Side-chain replacements in a nanobody against an archaeal DUF3368 protein

The starting design is a 119-residue nanobody (VHH), and its target is a DUF3368 domain-containing protein from Archaea. The calculation finds no dependable way to seat it on that target. All structures and binding effects here are computed, and would need experiments to confirm them.

Target sequence: MIVSNSSPLMYLAKLGEIELLKKLFKKVVVPDEVYEEVVLKGKEGGFLDSLIIEKAVKDGWLQVKKVRSDADVLRFAPELDAGEVEVLCLARKIKPRPDLLLIDDASARAIAESFGFSVKGTLYVISMAFRKGLLTKNEAKEHIDKLVLVGFRISQEIYLQLIKELESA

Starting nanobody: EVQLVESGGGVVQPGGSLRLSCAASGSTSGIRPMYWYRQAAGIERELIATITSEGSTDYVDSVKGRFTISRDNSENTMYLQMNSLRAEDTGLYYCAAIAILRKQVVAYWGQGTLVTVSS

Predicted structure:
Amino acid sequence: MIVSNSSPLMYLAKLGEIELLKKLFKKVVVPDEVYEEVVLKGKEGGFLDSLIIEKAVKDGWLQVKKVRSDADVLRFAPELDAGEVEVLCLARKIKPRPDLLLIDDASARAIAESFGFSVKGTLYVISMAFRKGLLTKNEAKEHIDKLVLVGFRISQEIYLQLIKELESA
Amino acid sequence: EVQLVESGGGVVQPGGSLRLSCAASGSTSGIRPMYWYRQAAGIERELIATITSEGSTDYVDSVKGRFTISRDNSENTMYLQMNSLRAEDTGLYYCAAIAILRKQVVAYWGQGTLVTVSS
Repeated sequence: MIVSNSSPLMYLAKLGEIELLKKLFKKVVVPDEVYEEVVLKGKEGGFLDSLIIEKAVKDGWLQVKKVRSDADVLRFAPELDAGEVEVLCLARKIKPRPDLLLIDDASARAIAESFGFSVKGTLYVISMAFRKGLLTKNEAKEHIDKLVLVGFRISQEIYLQLIKELESA
Repeated sequence: EVQLVESGGGVVQPGGSLRLSCAASGSTSGIRPMYWYRQAAGIERELIATITSEGSTDYVDSVKGRFTISRDNSENTMYLQMNSLRAEDTGLYYCAAIAILRKQVVAYWGQGTLVTVSS
């Protein structure tokens, strides 16, 4: 089971690929703050991706959990947004311990790693899906480009490395 | 910084032709693929054509055989030749590009040019 922040859910939904999370990880858990951001606030704005994410919750593989505060996490609150705080609080309390956290923000990933978690982002989901045969080379490449076009930030090093890996496979 | 400015939109009758231009200015040497998108009223923006810096092109089925994307790297300009225009081609046409600037991959968008196909 894994715990996810808002960003990977929203970007995979924008790609039409939210189901990759079910196929790769079977069960995804989010705190209330993430659900509120990606489903409730997204529906107020009329975004189709919020309806896709809501369906995943109704289907039962994306689960929403209430979160209790964690004093060690709260020391990092100035460096984290509310969803990231709740993701870390949830990850430290939930049983069994999550195999992976999905977080895109570099600072939040570093903080989560300092608590001993394995942390990956949206690009890892695309890369893993390609390696597992769930995406073709062309589909993965198109998804990476579309992520950039809709506002996802990628360093040159990571972008070129991903393209090279896709082409050498 | 890169700036993209579209031009060439207008009103045309069904069966007519238009040529759109997208002029890139600023730090243009880092531009990689470029794109044409369109947005009809009440619909999300849709990709219609792609061209790489090497000149490879791709199109969605609805425009294949009617639209041709090209680019002139010496003028930093991309074009969309639109032939056999139909009423359903009406919309705002946007230029987009992915660029590598200062070791970051960044997307740029123009503001759009309006194409109206009507009798």

Numbering runs sequentially along each chain and follows no antibody scheme. Each step makes replacements in the template, meaning the best nanobody so far, which is initially the starting design.

The first step is I98L+A107L, which shifts a branch on one CDR3 side chain and enlarges another. Without a settled pose, neither Ile98 nor Ala107 has known partners. The pair ranks worse. Its placement is uncertain too, so contacts offer no explanation.

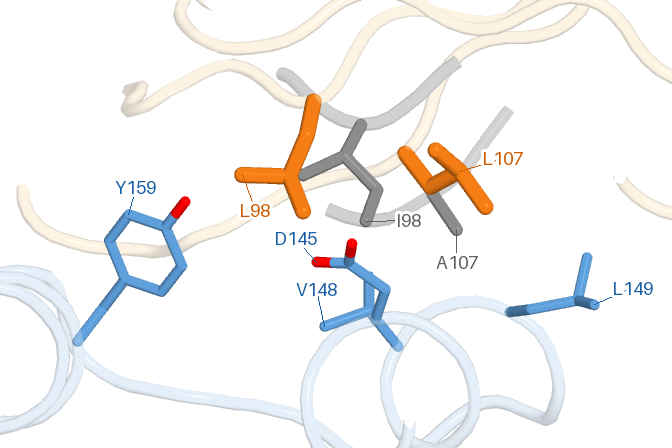
I98L+A107L with target Asp145, Val148, Leu149 and Tyr159; old side chains are gray, new ones orange and target residues blue. Dashes in these pictures mark polar contacts in a single prediction; the text follows the consensus of the predictions, so the two can differ.

K103Y trades a flexible, positive CDR3 lysine, whose contacts are unknown, for an aromatic ring. Predicted binding is reduced. No reliable pose emerges to show whether charge or shape matters.

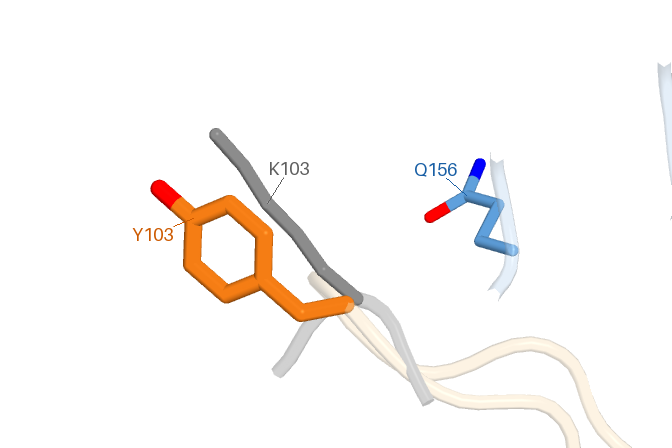
K103Y with target Gln156.

In CDR1, Y35R puts a long, charged side chain in place of Tyr35, another residue without assigned partners. Computed binding goes down. The aromatic ring may be useful here, though the structure is too uncertain to show how.

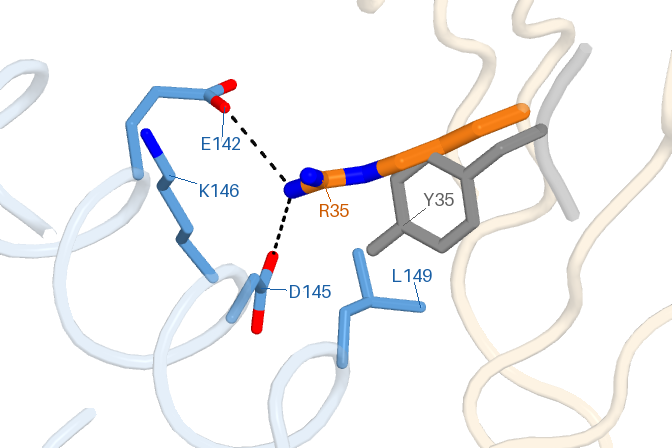
Y35R with target Glu142, Asp145, Lys146 and Leu149.

Y35R+V105A combines that arginine with a trimming of Val105 in CDR3. The calculation disfavors the combination, which also lacks a settled pose. Since Y35R is unfavorable alone, the alanine's own effect is unclear.

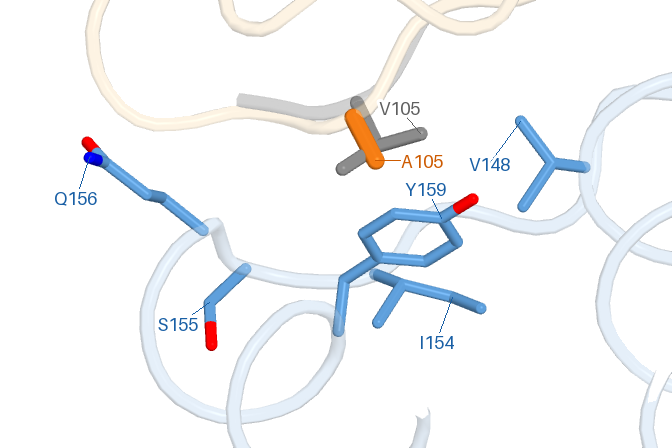
V105A with target Val148, Ile154, Ser155, Gln156 and Tyr159.

Next, K103N+Q104N gives two neighboring CDR3 positions short amide side chains, removing a positive charge. Predicted binding is essentially unchanged, and the template stays. With the interface still undefined, the replacements could be tolerated individually or could offset each other.

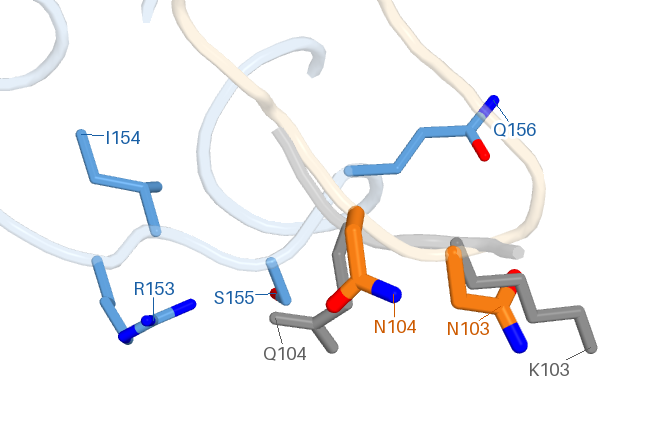
K103N+Q104N with target Arg153, Ile154, Ser155 and Gln156.

D58A+A107V removes a negative charge from CDR2 and adds a branched side chain in CDR3. Predicted affinity falls. There are no trustworthy contacts before or after, and the loss cannot be assigned to either replacement.

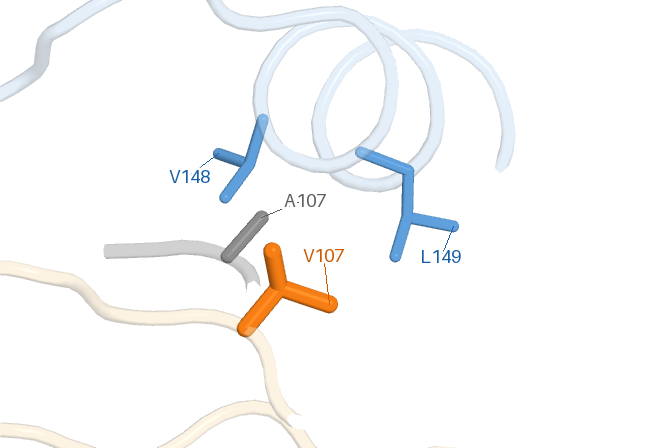
A107V with target Val148 and Leu149.

With I98R+Q104P, a hydrophobic CDR3 position becomes charged and a proline restricts the loop's backbone. This variant ranks worse. Either change could disturb the loop, but the uncertain placement leaves the cause open.

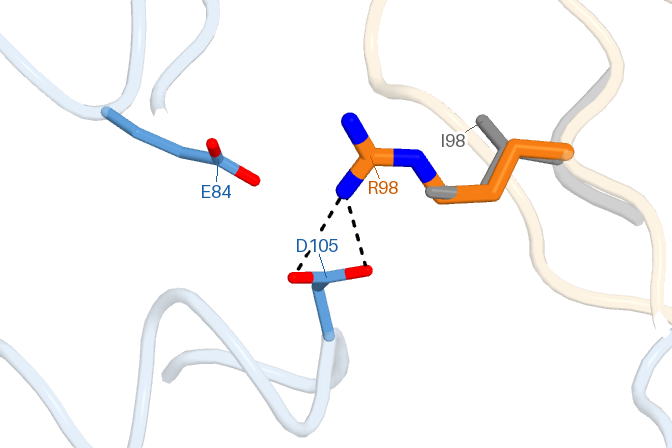
I98R with target Glu84 and Asp105, the old binder overlaid on the new pose.

Y35V replaces the ring and hydroxyl of Tyr35 with a small, branched hydrocarbon. The result is reduced predicted binding, again without a clear pose. Together with Y35R, this suggests that tyrosine supplies something neither length nor hydrophobicity alone provides.

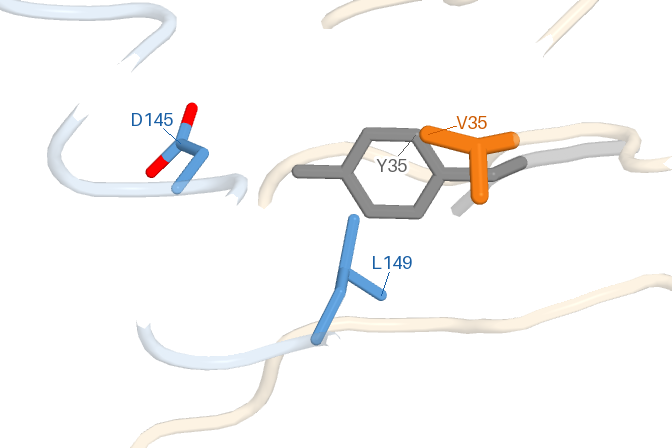
Y35V with target Asp145 and Leu149.

R32G strips the side chain from Arg32 in CDR1, whose partners are undetermined. It is disfavored by the calculation. A lost interaction or a looser loop is plausible, but no dependable contacts support either reading.

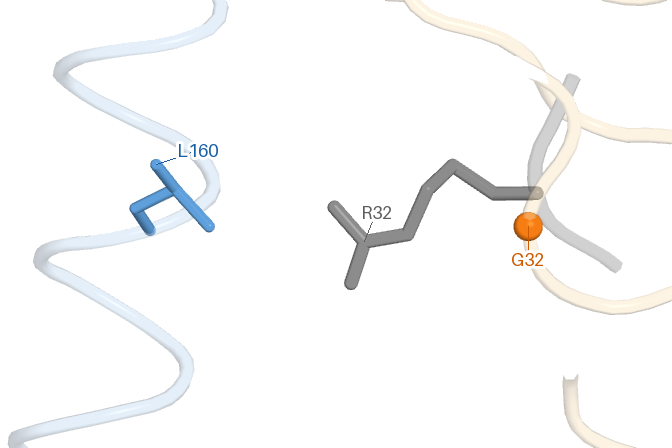
R32G with target Leu160.

R32M+V105F keeps a long but neutral side chain at position 32 and puts a ring at 105. Computed binding drops below that of the template, still the starting design. The pose remains unresolved, and the two effects cannot be separated.

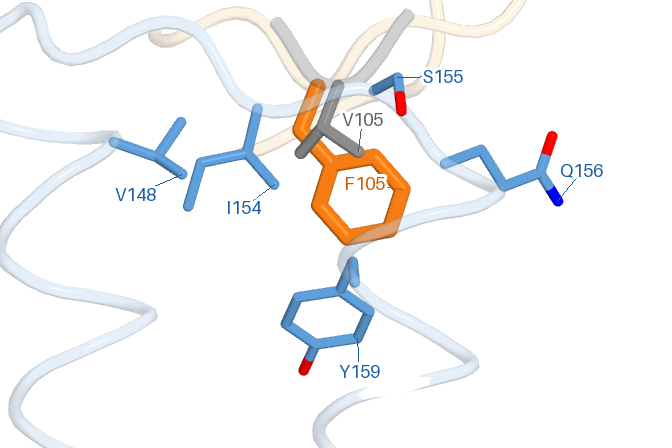
V105F with target Val148, Ile154, Ser155, Gln156 and Tyr159.

The next step is I98L alone, changing the shape of Ile98, which has no assigned contacts, while keeping its size. Predicted binding is improved, and this variant becomes the template. The nanobody now takes a defined position, with Leu98 against Asp145, Val148 and Leu149 on a target helix. Leucine's branching presumably helps CDR3 settle on that partly hydrophobic surface in this sequence. The first step differs from this one only by A107L, which implicates the leucine at 107 in that earlier loss.

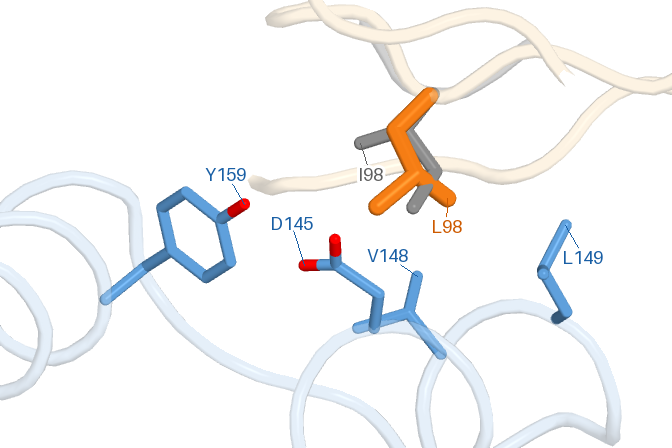
I98L with target Asp145, Val148, Leu149 and Tyr159.

A107G removes the methyl group of Ala107, which rests on target Val148 and Leu149. Predicted affinity rises, so the glycine is carried forward. Gly107 only grazes those two residues, while the nanobody's Ala96 gains contact with target Leu149. Less bulk probably lets the neighboring part of CDR3 fit closer to the helix, although glycine's backbone freedom may also help. That reading agrees with the poorer variants containing leucine or valine here.

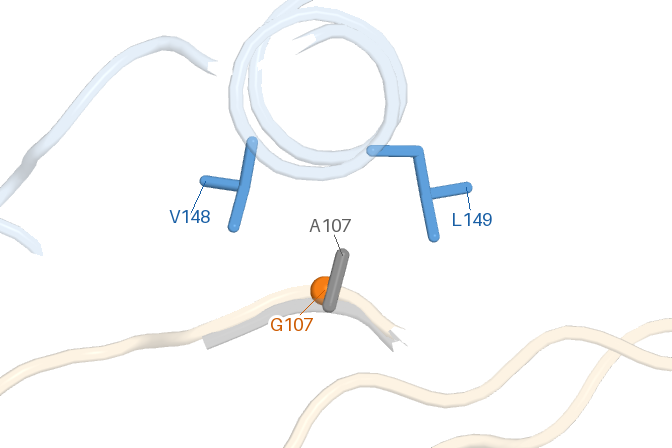
A107G with target Val148 and Leu149.

Y35W enlarges the ring of Tyr35, which in this template hydrogen-bonds to target Asp145 and lies against both Asp145 and Leu149. The variant ranks worse, and tyrosine stays. Trp35 keeps both packing partners but loses the hydrogen bond. A hydroxyl placed to meet the carboxylate seems to be what matters, and arginine, valine and tryptophan all lack one.

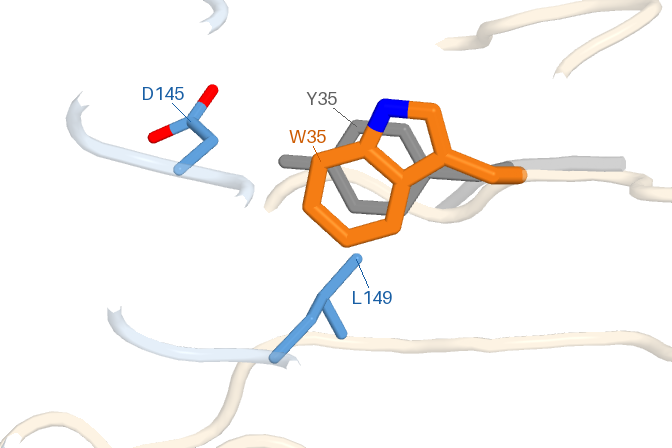
Y35W with target Asp145 and Leu149.

P33T+L98I replaces Pro33 in CDR1, which has no consistent target contact, and restores isoleucine at 98, where leucine now touches target Asp145, Val148, Leu149 and Tyr159. Computed binding goes up, making this the template. Thr33 lightly brushes Asp145, and Ile98 keeps all of leucine's partners except Tyr159. Elsewhere, nanobody Tyr37 gains target Lys146 and nanobody Ile100 gains target Leu160, while Tyr35 loses its contact with target Leu149.

Removing the proline may let CDR1 relax and the interface shift, but neither replacement is tested alone on this template. Leucine's earlier advantage may therefore depend on its surroundings, or the threonine may outweigh a cost of returning to isoleucine.

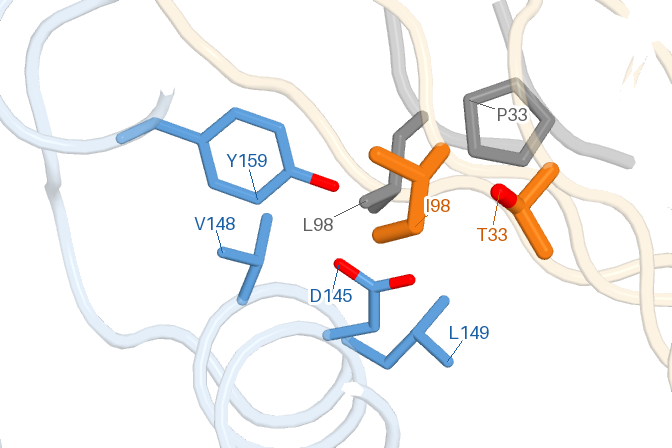
P33T+L98I with target Asp145, Val148, Leu149 and Tyr159.

V105F, this time alone, enlarges Val105, which sits against target Val148 and Tyr159 and shares a backbone hydrogen bond with target Ile154. Predicted affinity falls sharply, and valine is kept. Phe105 retains those interactions and also reaches target Gln156. However, nanobody Tyr37 and Ile100 lose target Lys146 and Leu160 respectively, while Tyr35 regains target Leu149. The ring likely nudges the nanobody out of its better seating, so an added local contact comes at a cost elsewhere.

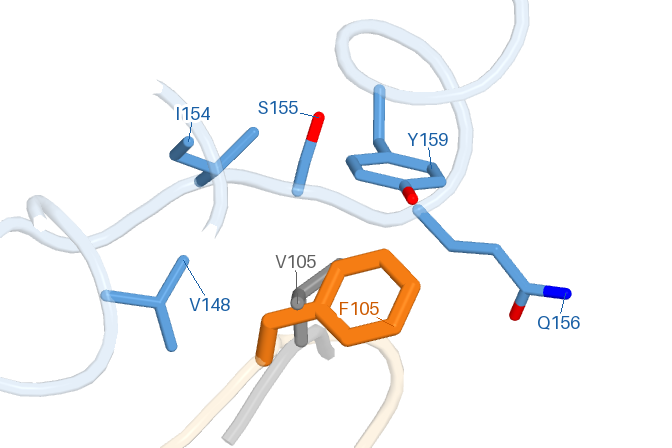
V105F with target Val148, Ile154, Ser155, Gln156 and Tyr159.

The best design overall is the starting nanobody with P33T+A107G, position 98 having returned to isoleucine. It ranks far better than the start, and its interface is predicted with confidence.

Final nanobody: EVQLVESGGGVVQPGGSLRLSCAASGSTSGIRTMYWYRQAAGIERELIATITSEGSTDYVDSVKGRFTISRDNSENTMYLQMNSLRAEDTGLYYCAAIAILRKQVVGYWGQGTLVTVSS

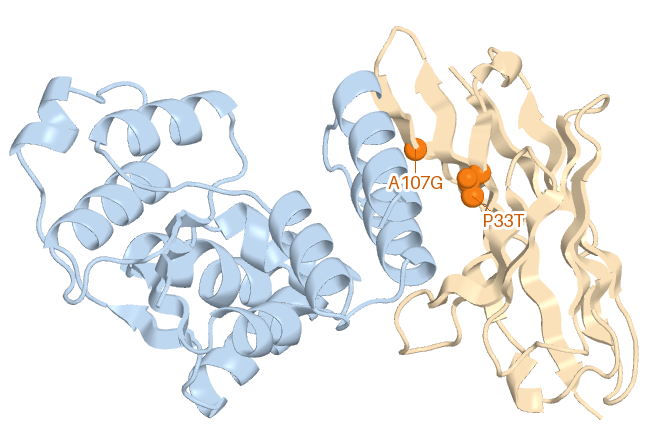
The whole final complex, with the target pale blue, the nanobody pale orange and side chains that differ from the start as orange spheres.

On this target, the predictions favor close hydrophobic packing around the helical residues Val148 and Leu149, extending to Tyr159 and Leu160. The nanobody supplies it through Ala96, Ile98, Ile100 and Val105 in CDR3, with Arg32 also lying against target Tyr159. Framework Tyr37 and Trp109 both contact target Leu149, and the tryptophan hydrogen-bonds to its backbone. Other polar anchors are the bond from nanobody Tyr35 to target Asp145, and backbone bonds from nanobody Lys103 and Val105 to target Gln156 and Ile154.

The favored pattern is tyrosine at 35, a medium aliphatic side chain at 98, compact valine at 105 and glycine at 107. Threonine at 33 is supported only in combination with Ile98. The calculations argue against adding bulk at 105 or 107, giving up the hydroxyl at 35, reducing Arg32 to glycine, or putting tyrosine at 103.